# Mutating a helical minibinder against 6,7-dimethyl-8-ribityllumazine synthase

The target was bacterial 6,7-dimethyl-8-ribityllumazine synthase.

Target sequence: MKFGIIVSRFNNFVTEKLLESALDGLKSHGGEENNIDIVHVPGAFEIPLLAGKMAGSGRYDALICLGAVIRGETPHFDYIAAEVSRGIADAMSQHRIPIAFGVLTTNNVEQAMERAGLKSENKGFEAALTAIEMVNVNREIP

Starting binder sequence: SGPGMTPEERAADEARYKAAVREFQELQQTHPHLTREELIRQIEEVERMIRGIKNAERRRSFLEILEIFAKDALAQQ

This is the structural model for those sequences.
């Protein structure tokens, strides 16, 4: 299985924890390091562009998007959160490739830290497991 | 988990955690306007608060988060 991970740098104290957990999830379920590409983007708003490009490349069995949008960082929180979610969904539908959604949208830093704090409850770990499951489900459909 | 805390001990530890979170949130928002020396002092203050948290898993995770923040914030000075 080949995976592409897109991770935003903004709020890196959260997103680096998400990335670490996603890599743990892939590697503990048979993922090999040389089959995992990691791309960093400045912020969550840039994720859909790279998701579309990577999904259309034919190089990956699934993508994993990791980011954090915390209310209060911008007056346009609801818009950014919605556009990131919609753009990722559009890329997945257009290219018929699983794209796991590991972008946190929280009301405050505490919620973000909690969602990124424990491996088994970490959104990044969950996204990695979802990506693996969707590759397998997708391969089973003729 | 280790030996159980009393309800009073858990409430006090939750208060320590909440206070540390508030200080970290303020630091995260204000750090671009601090001198390097001010930034280091604020990071050290938040670290001291985190180290007072009794819940070991919460303390460890918060220290890791602070380290990531500090490395990035200091590199931008």
């Amino acid at each position: 299985m080949k995976f592409g991970i897109i991770v935003s740098r903004f709020n890196n104290f959260v997103t680096e924890k998400l990335l670490e957990s996603a890599l743990d999830g892939l590697k503990s379920h048979g993922g090999e390091e040389n089959n995992i590409d990691i791309v960093h983007v400045p912020g969550a708003f840039e994720i859909p562009l790279l998701a579309g490009k990577m999904a259309g490349s034919g190089r990956y069995d699934a993508l994993i998007c990791l980011g954090a949008v915390i209310r209060g960082e911008t007056p346009h929180f609801d818009y950014i959160a919605a556009e990131v979610s919609r753009g990722i969904a559009d890329a997945m539908s257009q290219h018929r490739i699983p794209i796991a959604f590991g972008v946190l949208t929280t009301n405050n830093v505490e919620q973000a830290m909690e969602r990124a704090g424990l491996k088994s409850e970490n959104k990044g770990f969950e996204a990695a497991l979802t990506a693996i499951e969707m590759v397998n489900v997708n391969r089973e459909i003729p | 988990s280790g030996p159980g805390m009393t309800p009073e001990e858990r409430a006090a530890d939750e208060a320590r955690y909440k206070a540390a979170v508030r200080e970290f949130q303020e630091l995260q928002q204000t750090h671009p306007h601090l001198t390097r020396e001010e930034l280091i002092r604020q990071i050290e203050e938040v670290e001291r608060m985190i180290r007072g948290i009794k819940n070991a898993e919460r303390r460890r995770s918060f220290l890791e988060i602070l380290e990531i923040f500090a490395k990035d914030a200091l590199a931008q000075q």

All structures and binding effects described here are computed predictions, not experimental measurements.

## Step 1: Q28L

The binder mutation Q28L ranked far better than the starting design and was carried forward. On the binder's first helix, Q28 had rested against target F13. Leucine kept that contact and also reached target V109. Both partners are hydrophobic, so the likely explanation is that a branched hydrocarbon covered them well without the cost of partly burying a polar amide.

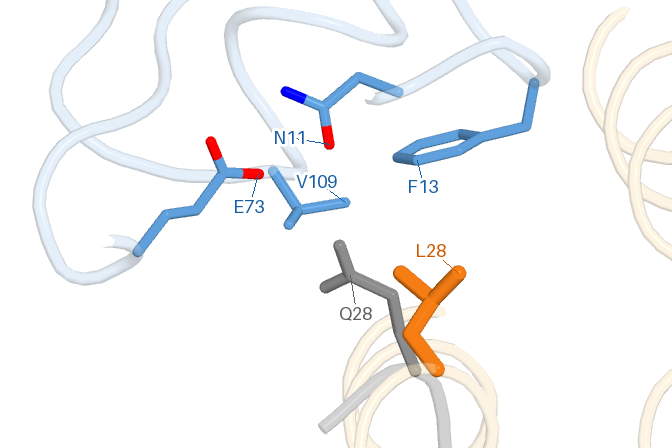
Q28L near target F13 and V109, with the old side chain in gray, the new one in orange and target residues in blue. The close-ups each come from a single predicted structure, whose polar contacts are dashed; some don't hold up in repeat predictions, and the text doesn't count them.

## Step 2: E14M, F24Y and R58K

Together, E14M, F24Y and R58K were predicted to be very damaging and were discarded. In the best design so far, binder E14 sat near the like-charged target E110, binder F24 lay against target F13 and M113, and binder R58 formed a salt bridge with target E114. The variant could not be placed reliably on the target, so its contacts were unknown. A hydroxyl in a hydrophobic patch or a shorter basic side chain could each have hurt, but this step did not separate them.

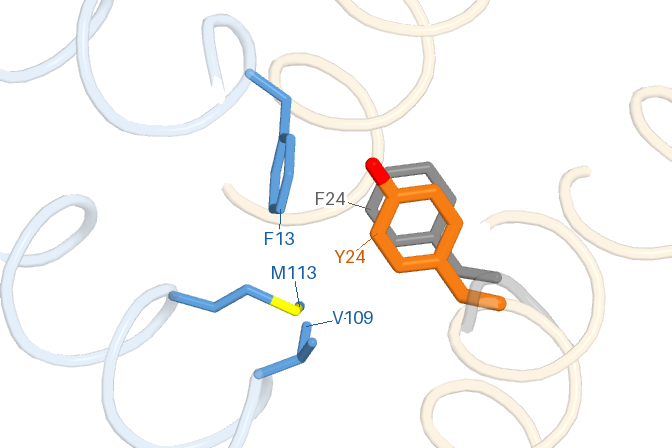
F24Y with target F13, V109 and M113.

## Step 3: F24Y

On its own, F24Y ranked far worse, and phenylalanine stayed. Where the original ring had nestled against target F13 and M113, the tyrosine variant gave no trustworthy binding geometry. Tyrosine adds only a hydroxyl, which suggests that this spot lacked either room for it or a hydrogen-bond partner. The mutation was sufficient to explain the previous loss, although that did not show E14M or R58K to be harmless.

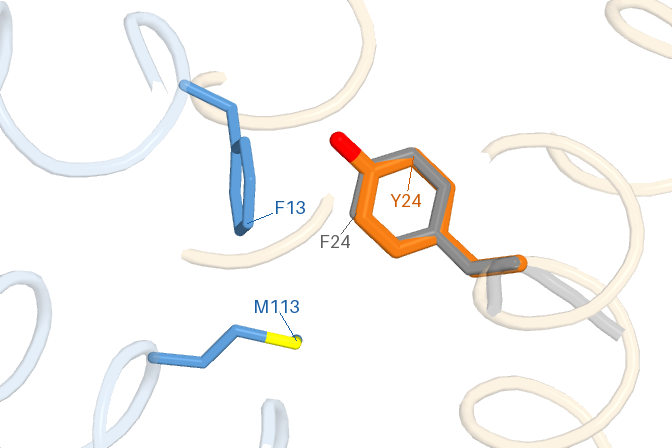
F24Y beside target F13 and M113.

## Step 4: L28H

L28H was predicted to destabilize the complex and was not kept. Histidine still touched target F13 but gave up leucine's contact with target V109, returning to the pattern seen with glutamine. This supported the idea that the position benefits from a nonpolar side chain able to span both residues.

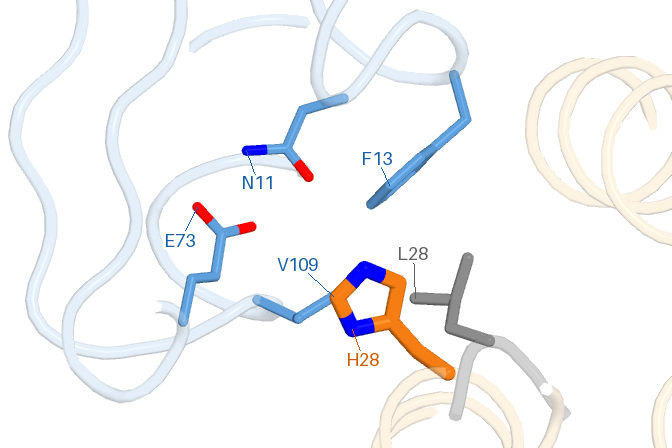
L28H with target N11, F13, E73 and V109.

## Step 5: E14R, F62M and D72S

The combination of E14R, F62M and D72S ranked far worse and was dropped. Beforehand, binder E14 lay near target E110, while on the third helix F62 contacted target M113 and D72 contacted target N12. No dependable arrangement emerged for the variant. Arginine should in principle suit the nearby acid, whereas exchanging a rigid ring for flexible methionine may have loosened the fit around M113. None of the three could be singled out, however.

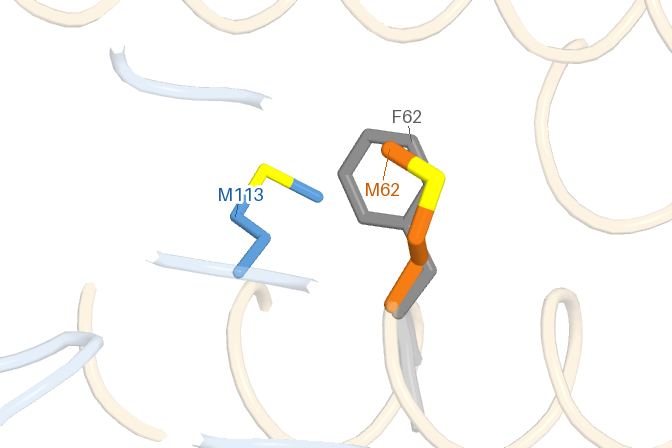
F62M near target M113, with the variant laid onto the earlier design's pose.

## Step 6: V21L, R60H and F62Y

V21L, R60H and F62Y were predicted to destabilize the complex strongly, leaving the best design so far unchanged. The contacts did not explain this. Binder L21 kept valine's contact with target E110 and added target M113, H60 no longer held a positive charge near target K17, and Y62 stayed against M113. Binder K18 also settled against E110. Crowding by the larger leucine or burial of the tyrosine hydroxyl might have outweighed these apparent gains.

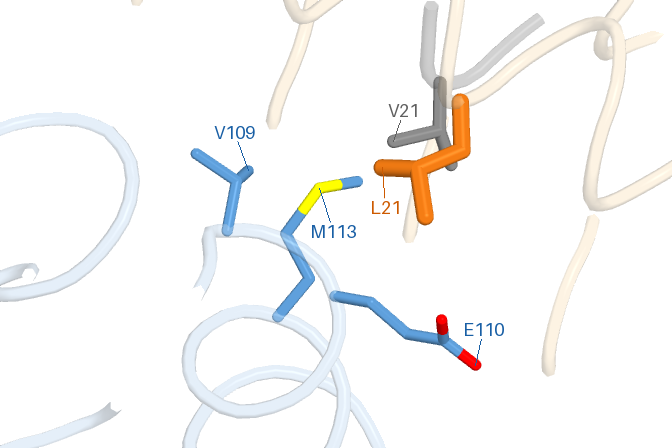
V21L with target V109, E110 and M113.

## Step 7: S61L, F62N and D72H

A design carrying S61L, F62N and D72H ranked far worse and was set aside. The original binder residues had met target G117, M113 and N12, respectively, and the variant's placement was too uncertain to interpret. Glycine lets a partner approach the backbone closely, so a leucine may not have fitted where serine did. Asparagine also seemed a poor substitute for an aromatic ring against methionine, though the effects were not isolated.

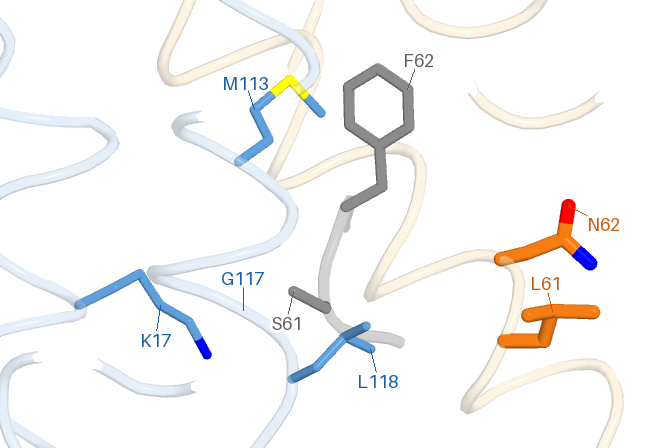
S61L and F62N near target M113, G117 and L118, with the variant laid onto the earlier design's pose.

## Step 8: Q25H, E57D and F69Y

Q25H, E57D and F69Y were predicted to be damaging as a group and were not retained. Binder H25 lay against target V109 as glutamine had, and position 69 only grazed target F13 with either ring. The shorter D57, however, kept little of glutamate's contact with target L118. Nearby, binder R58 lost its salt bridge to target E114 and binder S61 left target G117. Weakening of this stretch plausibly cost more than was gained by new packing between binder K18 and target E110.

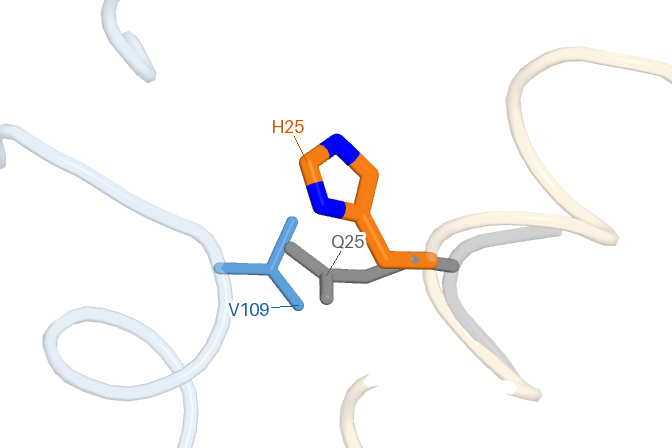
Q25H beside target V109.

## Step 9: Y17F, E64D and I68A

With Y17F, E64D and I68A, the design ranked far worse and was rejected. Binder Y17 had leaned on target E110 and hydrogen-bonded to target E114, binder E64 had paired with target K17, and binder I68 had covered target N12, F13, E16 and K17. The variant had no reliable docked structure. Each mutation trimmed something in use, whether a hydroxyl, the reach of an acid or hydrophobic bulk, so the loss may have been cumulative.

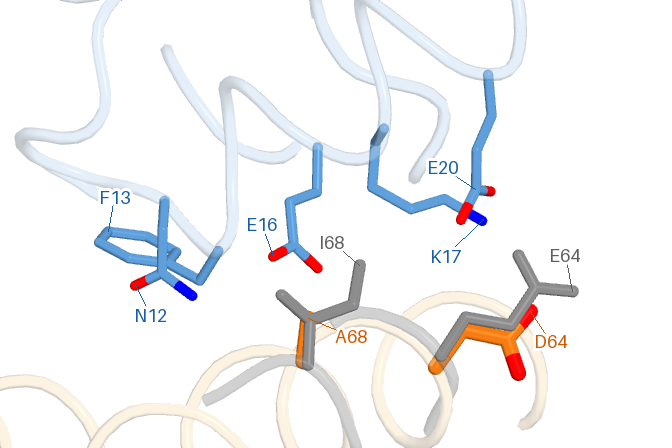
I68A and E64D with target N12, F13, E16, K17 and E20.

## Step 10: Q25E, I65M and D72S

Q25E, I65M and D72S were predicted to be advantageous, and all three joined Q28L in the best design so far. Binder E25 preserved the contact with target V109. M65 kept isoleucine's contacts with target F13, K17 and M113 and extended to target A116, as a longer, unbranched side chain can. S72 formed a hydrogen bond to target N12, which aspartate had merely rested against.

Either new interaction could have helped, so the credit belonged to the set. D72S had also appeared in the much poorer design of step 5, a reminder that a group's result says little about each member.

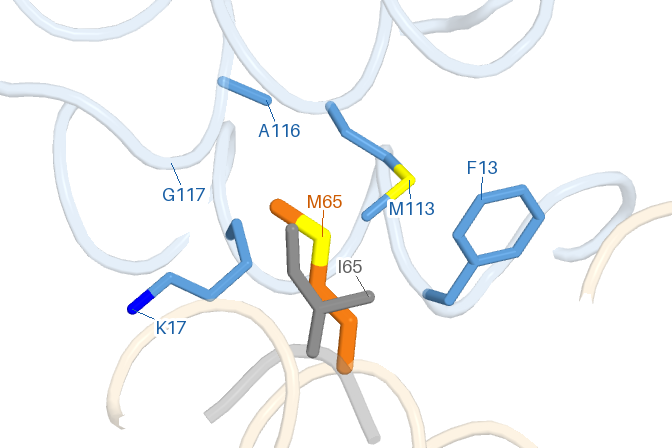
I65M among target F13, K17, M113, A116 and G117.

## Step 11: I68N

I68N ranked worse, so isoleucine remained. Asparagine made a backbone hydrogen bond with target N12 and still touched target E16, but it lost isoleucine's contacts with target F13 and K17. The hydrogen bond from binder S72 to N12 disappeared as well. The new polar interaction apparently did not repay the loss of both nonpolar coverage and a neighbor's bond.

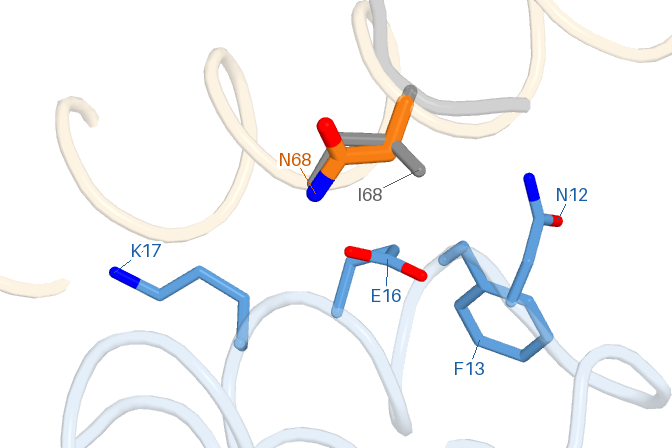
I68N with target N12, F13, E16 and K17.

## Step 12: K18E, L28T and E57Q

The trio K18E, L28T and E57Q was predicted to destabilize the complex and went no further. Reversing the charge at binder position 18 removed the salt bridge to target E110. The smaller T28 reached target F13 but not V109, and Q57 let go of target L118. Binder R58 also lost its pairing with target E114, while binder F69 gained contact with F13. Any of these losses could have mattered, and the one at position 28 echoed step 4.

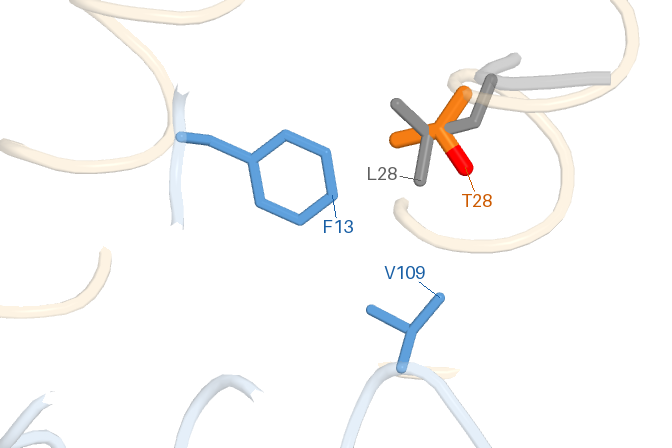
L28T beside target F13 and V109.

## Step 13: E57N, R58H and F69L

E57N, R58H and F69L ranked far worse than the best design so far and were discarded. The binder shifted on the target. Its residue 58, formerly paired with target E114, now hydrogen-bonded to target N12, and residue 69 moved from the fringe of target N12 and F13 to that of E110. The contacts of binder position 57 with target L118 and binder V21 with E110 were lost. This suggested that the original residues helped set the binder's register.

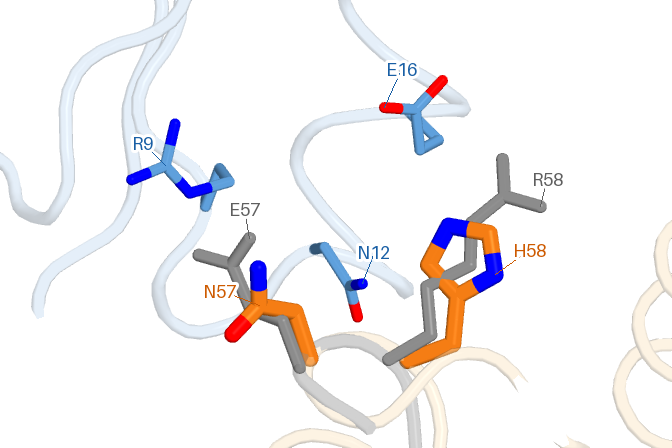
R58H and E57N near target R9, N12 and E16, with the old binder laid onto the new pose.

## Step 14: Y17E

Y17E was predicted to be highly damaging and was not adopted. Tyrosine had lain against target E110, whereas glutamate lost that contact and put a negative charge near target E114. Binder E14 was no longer close to E110, but any relief was evidently insufficient. Lost ring packing and repulsion from this acidic helix were the likely causes.

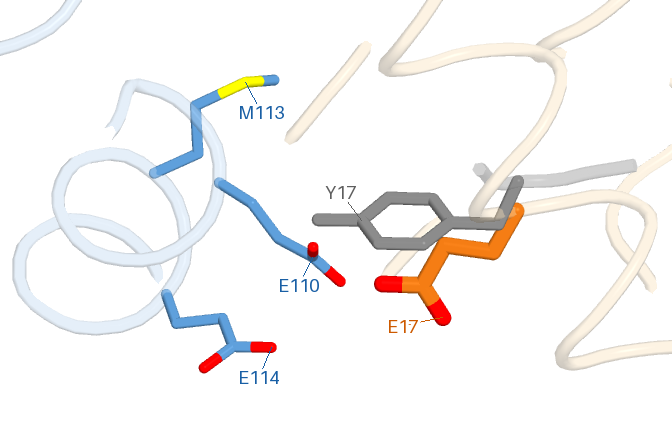
Y17E with target E110, M113 and E114.

## Step 15: M65W

M65W ranked far worse, and methionine was retained. It had fitted among target F13, K17, M113 and A116, but with tryptophan no convincing complex was obtained. Since both isoleucine and methionine had been accommodated here, the broad, rigid indole was probably too large for the space.

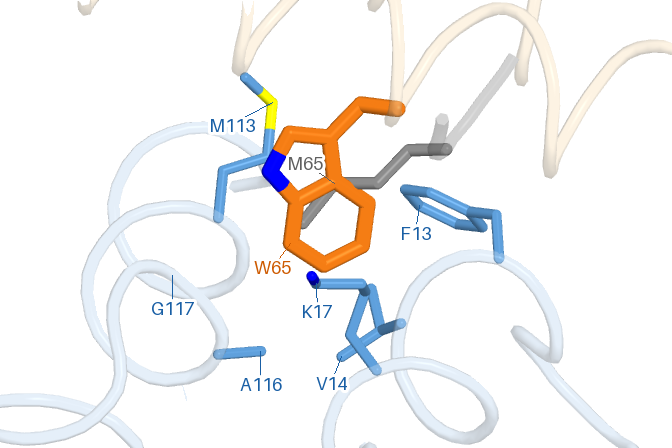
M65W among target F13, V14, K17, M113, A116 and G117.

## Step 16: I50V

I50V was predicted to stabilize the complex and was kept. The position lies on the binder's second helix, and neither side chain made a persistent contact with the target, so the interface offered no direct explanation. A small adjustment in how the binder's own helices packed was possible, but remained a guess.

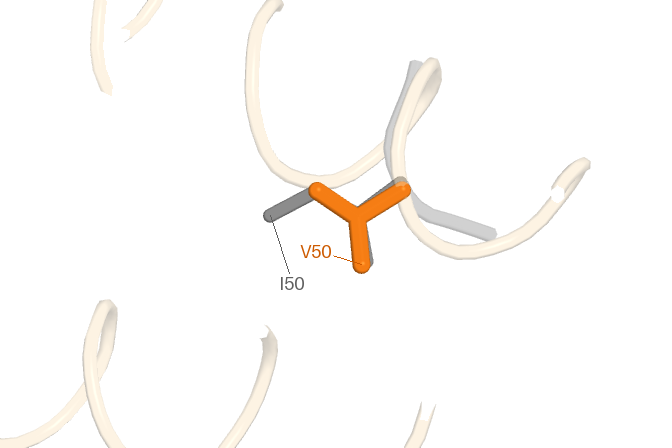
I50V, with no target residue close enough to be drawn.

## The final design: Q25E, Q28L, I50V, I65M and D72S

The best design overall came from step 16 and included the mutations from steps 1 and 10. It ranked far better than the start, and its interface was predicted with confidence.

Final binder sequence: SGPGMTPEERAADEARYKAAVREFEELLQTHPHLTREELIRQIEEVERMVRGIKNAERRRSFLEMLEIFAKSALAQQ

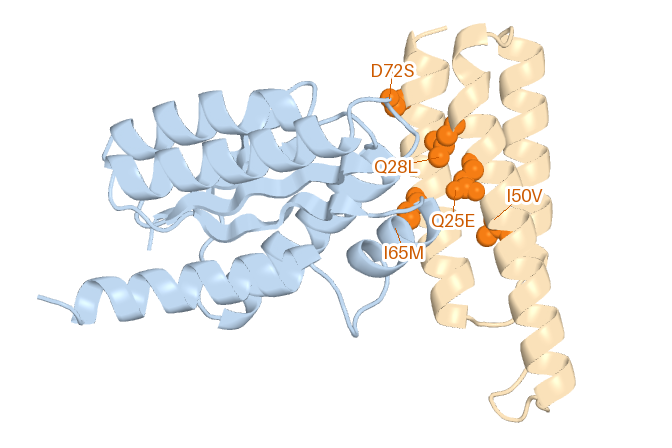
The final complex, with the target in pale blue, the binder in pale orange and side chains that differ from the start as orange spheres.

## What this target wants from a binder

The predictions favored closely fitted nonpolar side chains over target F13, V109 and M113. On the binder, that meant phenylalanine at 24, leucine at 28, a moderately sized residue such as methionine at 65, and isoleucine at 68. Single mutations to more polar or bulkier residues at each position ranked worse. Phenylalanine at 62 also appeared favored, although it was only ever replaced alongside other mutations.

Around that center, the favored designs paired binder K18 with target E110, binder R58 with target E114 and binder E64 with target K17. They also kept binder Y17 and V21 against target E110, a long glutamate at 57 against target L118 and a small serine at 61 against target G117, and the later ones had serine at 72 bonded to target N12. Except for Y17, the evidence for these came from grouped mutations.

The predictions argued against a hydroxyl at binder position 24, polar residues at 28 or 68, tryptophan at 65 and an acid at 17. An added contact or hydrogen bond was no guarantee of a better rank, and the favored interface mutations were those that extended existing contacts while leaving the others intact.